The binder covers a patch of its target, a bacterial HTH arsR-type domain-containing protein, where β-strands meet neighboring helices and the loops that link them. This surface mixes charged and polar side chains with aliphatic and aromatic ones.

Target sequence: MTIEQLAASDEQRVRIFKALADPTRLQIIRTLKGSRTELNCGEIGERCEASKSNASYHFRTLREAGLILVRKEAQTKYIQLHYETFDTYLPGFLDSL

The binder is a nanobody (VHH), whose framework carries the loops CDR1, CDR2 and CDR3.

Starting sequence: EVQLLESGGGLVQPGGSLRLSCAASGFIFSTAALSWVRQAPGKGPEWVSGIDGRNDDTYYADSVKGRFTISRDNSKNTLYLQMNSLRAEDTAVYYCAKPIPGQGSDWGGAYRGQGTLVTVSS

Residues are numbered sequentially along each chain, not by an antibody scheme. All structures and outcomes here come from computation, not experiment.

## Variant 1: P101G

The starting design is the first lead. Its P101, in CDR3, only grazes the target's H82 and T85. With P101G, predicted binding goes down, and the variant cannot be placed reliably on the target. Proline restricts the backbone whereas glycine frees it, so the loop may lose a useful shape.

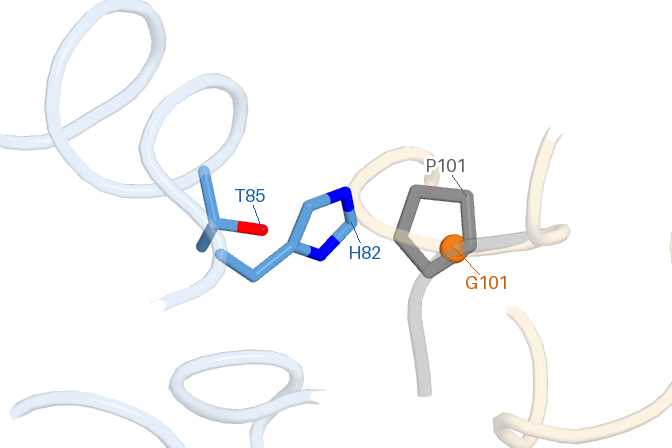
P101G beside target H82 and T85, with the old side chain in gray, the new residue in orange and target residues in blue. The close-ups each come from a single predicted structure, whose polar contacts are dashed; the discussion ignores those that don't recur across predictions.

## Variant 2: T31R

T31, in CDR1, makes faint contact with target E84 and D87. Once T31R is introduced, the nanobody is predicted to bind about as tightly as before, so the substitution is not kept. R31 rests against target Y83 and forms a salt bridge with D87, but binder N55 loses its contact with target R36. The gain and loss may cancel.

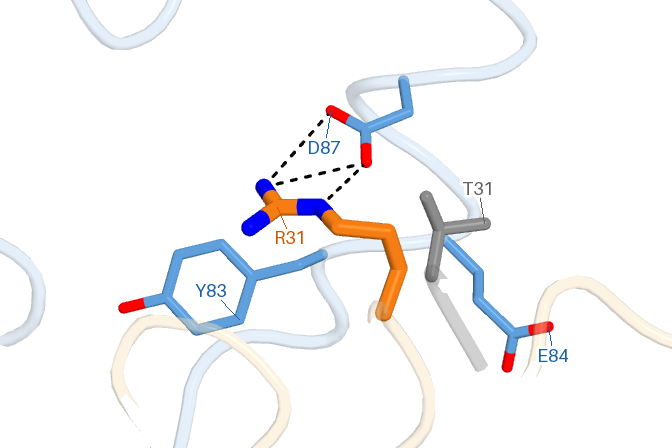
T31R with target Y83, E84 and D87.

## Variant 3: K98G

K98, in CDR3, forms a salt bridge with target E84. K98G strongly disfavors predicted binding, and no dependable binding position emerges. Glycine removes the charge pair and may also loosen the base of the loop; either could account for the loss.

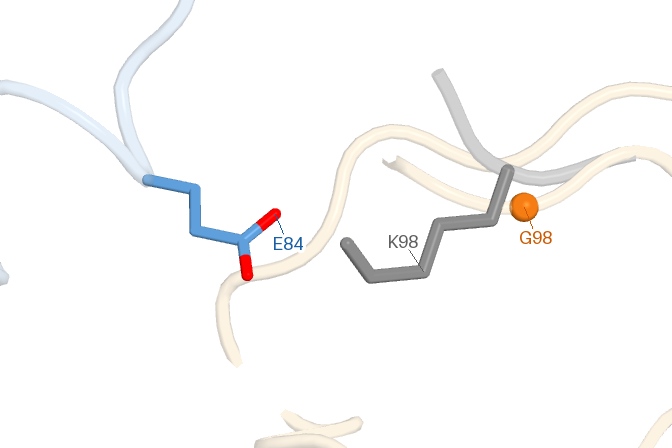
K98G laid onto the earlier design's pose, with target E84.

## Variant 4: N55D

N55, in CDR2, lies against target R36. For N55D, computed binding goes down and the placement becomes uncertain. Aspartate could in principle pair with arginine, but this loop already carries D52, D56 and D57, and another negative charge may disturb it.

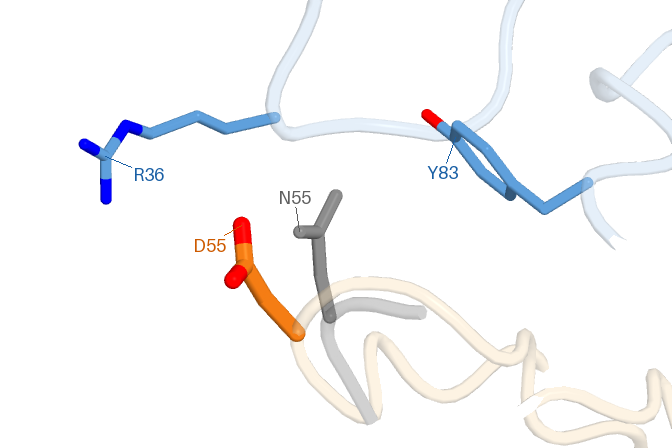
N55D with target R36 and Y83.

## Variant 5: S105A

S105, in CDR3, sits against target V70. Once S105A is introduced, the nanobody becomes a tighter binder in the prediction, and this variant is now the current lead. A105 lightly brushes target R63, I68, L69 and V70. Such faint contacts hardly explain the gain, though a small side chain with no hydroxyl to satisfy may suit this largely nonpolar spot.

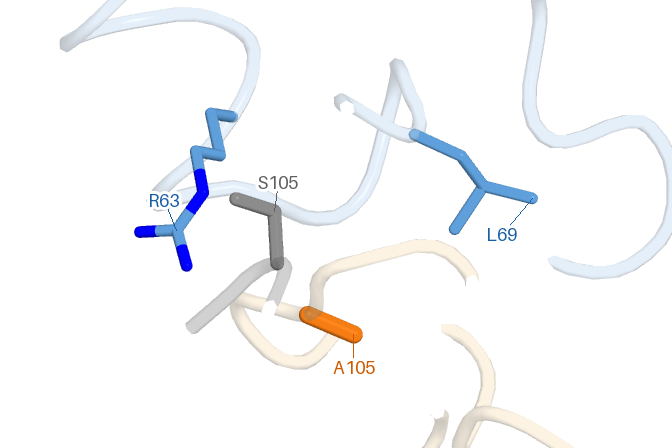
S105A with target R63 and L69, the old binder laid onto the new pose.

## Variant 6: R54L

In the current lead, R54 of CDR2 leans on target Y83 and forms salt bridges with D87 and D95. R54L is predicted to disfavor binding heavily, leaving no trustworthy model of the complex. Leucine can offer tyrosine a nonpolar surface but cannot pair with the aspartates, which suggests that the charge matters.

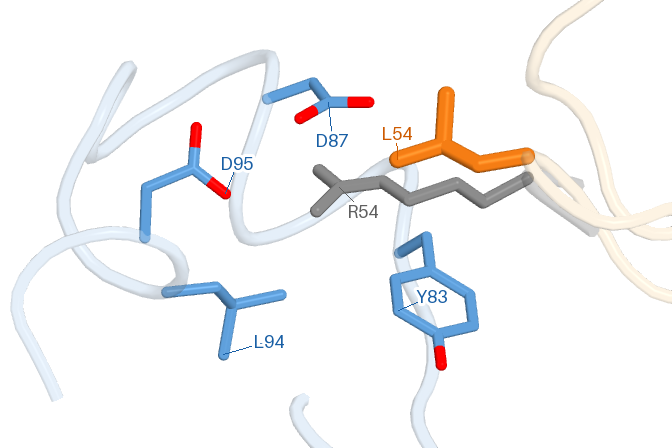
R54L laid onto the earlier design's pose, with target Y83, D87, L94 and D95.

## Variant 7: D57Y

D57, in CDR2, makes a salt bridge with target R36. With D57Y, expected binding stays roughly put, and the current lead is unchanged. Y57 lies against the same arginine, so aromatic contact may make up for the charge pair, or the pair may contribute little.

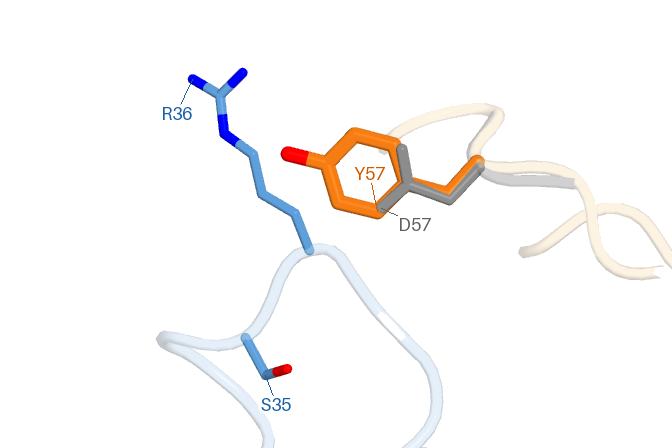
D57Y with target S35 and R36.

## Variant 8: G102N

G102, in CDR3, hydrogen bonds through its backbone to target T85. Once G102N is introduced, the nanobody is modelled as a weaker binder. N102 lacks that bond and only skims target Q12. Binder D57 also loses its salt bridge with target R36, while D62 and P99 lose their packing against target E73 and H82. The loop probably needs glycine's small size or backbone freedom to seat itself.

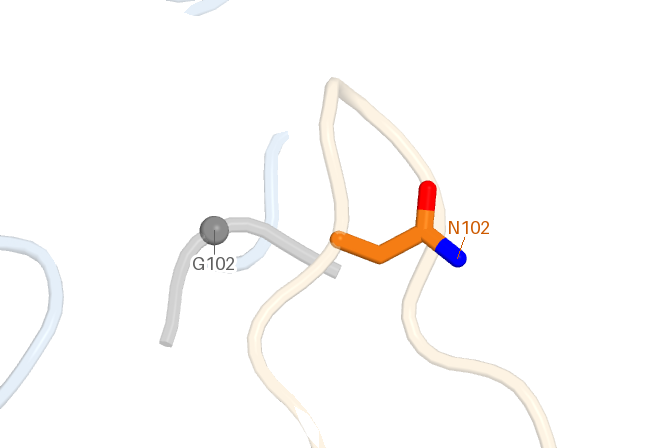
G102N, the old binder laid onto the new pose, with no target residue near enough to draw.

## Variant 9: A105E

Binder A105 is in light contact with target R63, I68, L69 and V70. A105E disfavors binding in the prediction, so alanine stays.

E105 meets target R63 and forms a salt bridge with K77. Binder D106 gains hydrogen bonds to the backbone of target V70 and K72, and binder P101 trades target E84 for H82. However, binder P99 leaves H82, and G102 loses its bond to target T85. The longer, charged side chain seems to rearrange CDR3 at a cost that the new contacts do not repay.

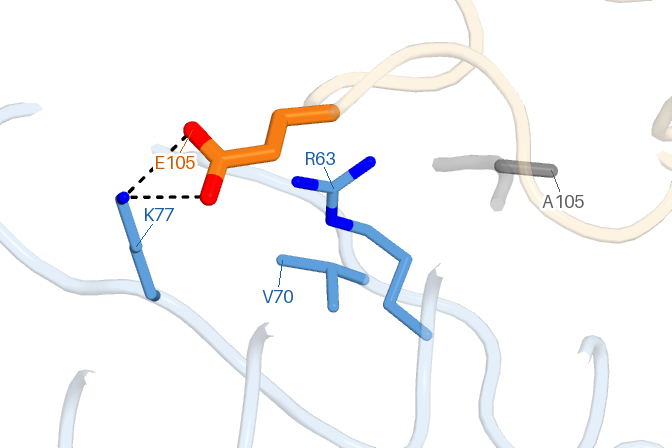
A105E with target R63, V70 and K77, the old binder laid onto the new pose.

## Variant 10: W107Y

W107, in CDR3, covers target L69, R71 and Q80, and its backbone hydrogen bonds to that of V70. With W107Y, predicted binding goes down. Y107 contacts all of these residues and hydrogen bonds to target E38 and Q80, but the backbone pairing is gone. Tryptophan's broader ring may hold the loop better against the target's strand.

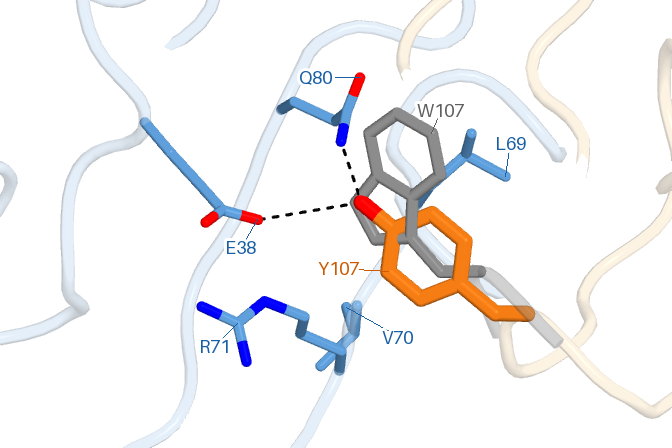
W107Y with target E38, L69, V70, R71 and Q80.

## Variant 11: W107T

The same tryptophan, which spans target L69, R71 and Q80 and pairs with the V70 backbone, now becomes threonine. Once W107T is introduced, the nanobody is expected to bind more weakly. T107 makes no lasting contact with the target, and the salt bridge from binder D57 to target R36 disappears. Threonine is probably too short to reach across this surface.

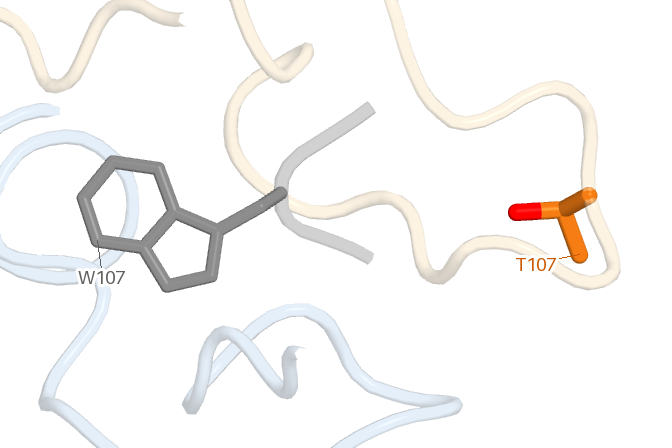
W107T, the old binder laid onto the new pose, with no target residue close enough to show.

## Variant 12: R54S

Serine replaces binder R54, which lies on target Y83 and pairs with D87 and D95. R54S sharply disfavors computed binding, and the variant finds no convincing position. Both a nonpolar and a small polar replacement fare badly, pointing to a need for arginine's reach and positive charge.

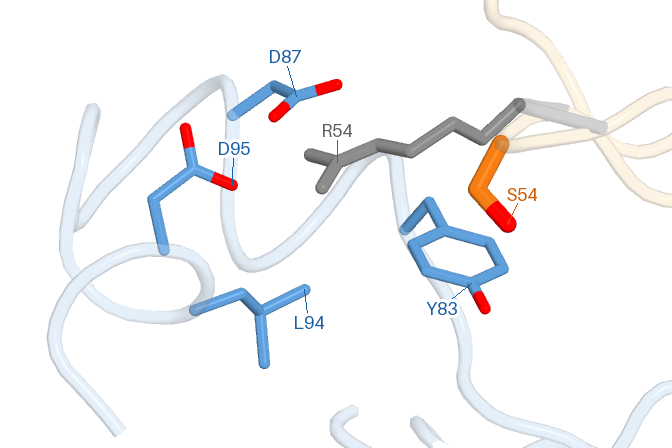
R54S laid onto the earlier design's pose, with target Y83, D87, L94 and D95.

## Variant 13: P101R

In the current lead, P101 rests on target E84. With P101R, predicted binding drops steeply, and the bound arrangement is left in doubt. A nearby glutamate does not guarantee a salt bridge: arginine may be too bulky here, and it gives up proline's hold on the backbone.

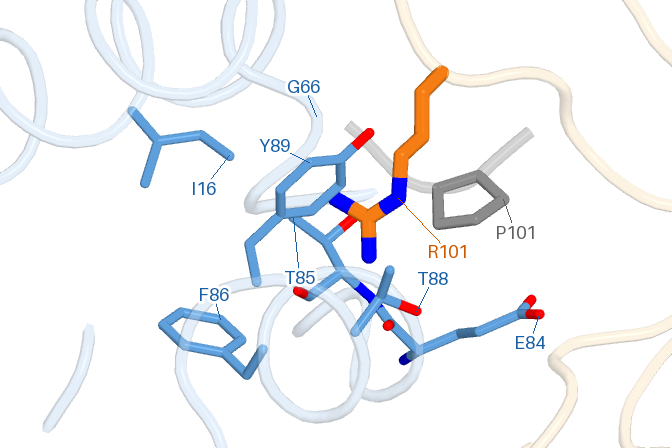
P101R laid onto the earlier design's pose, with target I16, G66, E84, T85, F86, T88 and Y89.

## Variant 14: P101K

Lysine now takes the place of binder P101, next to target E84. Once P101K is introduced, the nanobody becomes a far weaker binder in the model, again without a reliable placement. Glycine, arginine and lysine all lose ground here, suggesting that proline's compact, rigid ring is what fits.

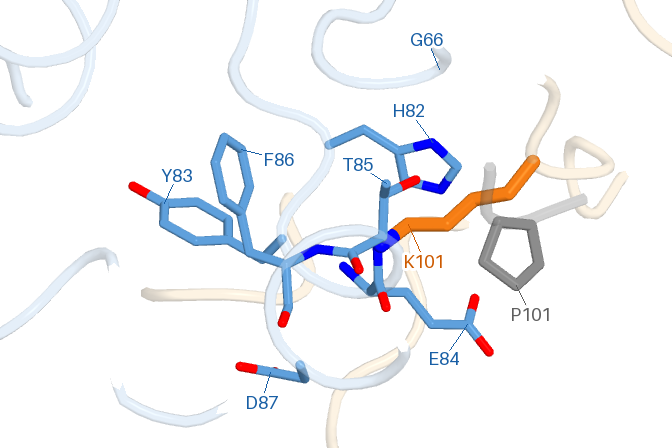
P101K laid onto the earlier design's pose, with target G66 and H82 through D87.

## Variant 15: D52Q

D52, in CDR2, only just reaches target Y83. D52Q favors predicted binding, and it joins S105A in the current lead. Q52 settles against Y83 and hydrogen bonds to target Q80 and the backbone of L81. Glutamine is longer and, unlike charged aspartate, can donate hydrogen bonds, which likely lets it engage this strand. The gain comes despite the loss of the salt bridge between binder D57 and target R36.

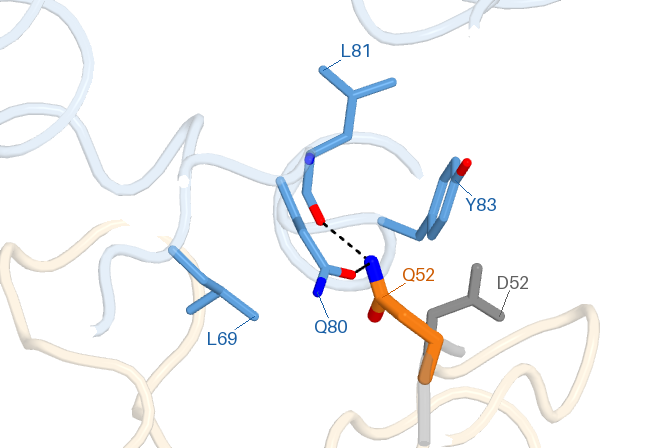
D52Q with target L69, Q80, L81 and Y83.

## Variant 16: W107F

In the current lead, W107 lies over target L69 and Q80 and keeps its backbone bond with V70. With W107F, computed binding falls a long way. F107 holds no stable contact, and the nanobody shifts on the target. Binder G102 gains a backbone hydrogen bond to target R63, but Y59, D62 and P99 lose their packing against target Q80, E73 and H82, respectively.

Neither smaller aromatic ring stands in for tryptophan, so the indole's particular size and shape probably matter. The contacts do not fully explain why phenylalanine costs more than threonine, and the two are tested on different leads.

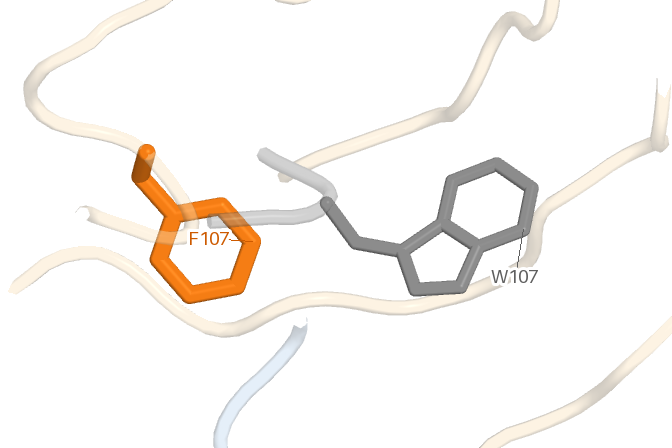
W107F, the old binder laid onto the new pose, with no target residue in drawing range.

## The best design and what the target wants

The best design carries D52Q and S105A. It is predicted to bind far better than the starting design, though confidence in its modelled interface is only moderate.

Final sequence: EVQLLESGGGLVQPGGSLRLSCAASGFIFSTAALSWVRQAPGKGPEWVSGIQGRNDDTYYADSVKGRFTISRDNSKNTLYLQMNSLRAEDTAVYYCAKPIPGQGADWGGAYRGQGTLVTVSS

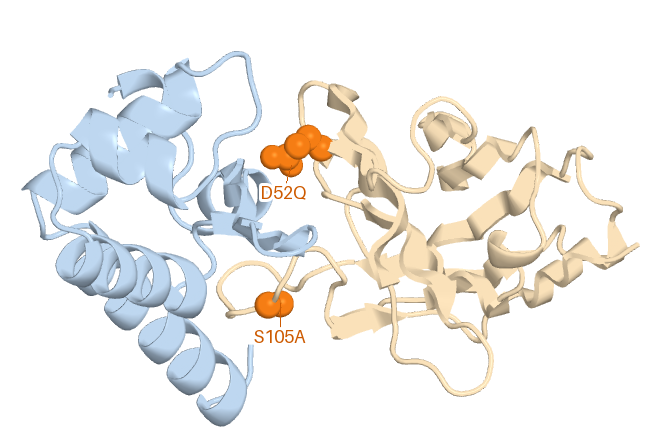
The whole final complex, with the target in pale blue, the binder in pale orange and the side chains changed by D52Q and S105A as orange spheres.

The predictions favor long, positive side chains facing the target's acidic helical surface, with binder R54 at Y83 and D87 and binder K98 at E84. Along the target's strands, they favor tryptophan at binder position 107, covering L69 and Q80 and pairing with the V70 backbone, and glutamine at 52, hydrogen bonding to Q80 and L81. CDR3 does best with proline at 101, glycine at 102 and a small, nonpolar alanine at 105. Binder positions 31 and 57 tolerate the substitutions tried, without clear benefit.

The predictions argue against removing the charges at 54 and 98, shrinking W107, adding an acid at 55 or 105, or replacing the proline and glycine that appear to shape CDR3. New contacts seem to help most when they leave these anchors and that loop in place.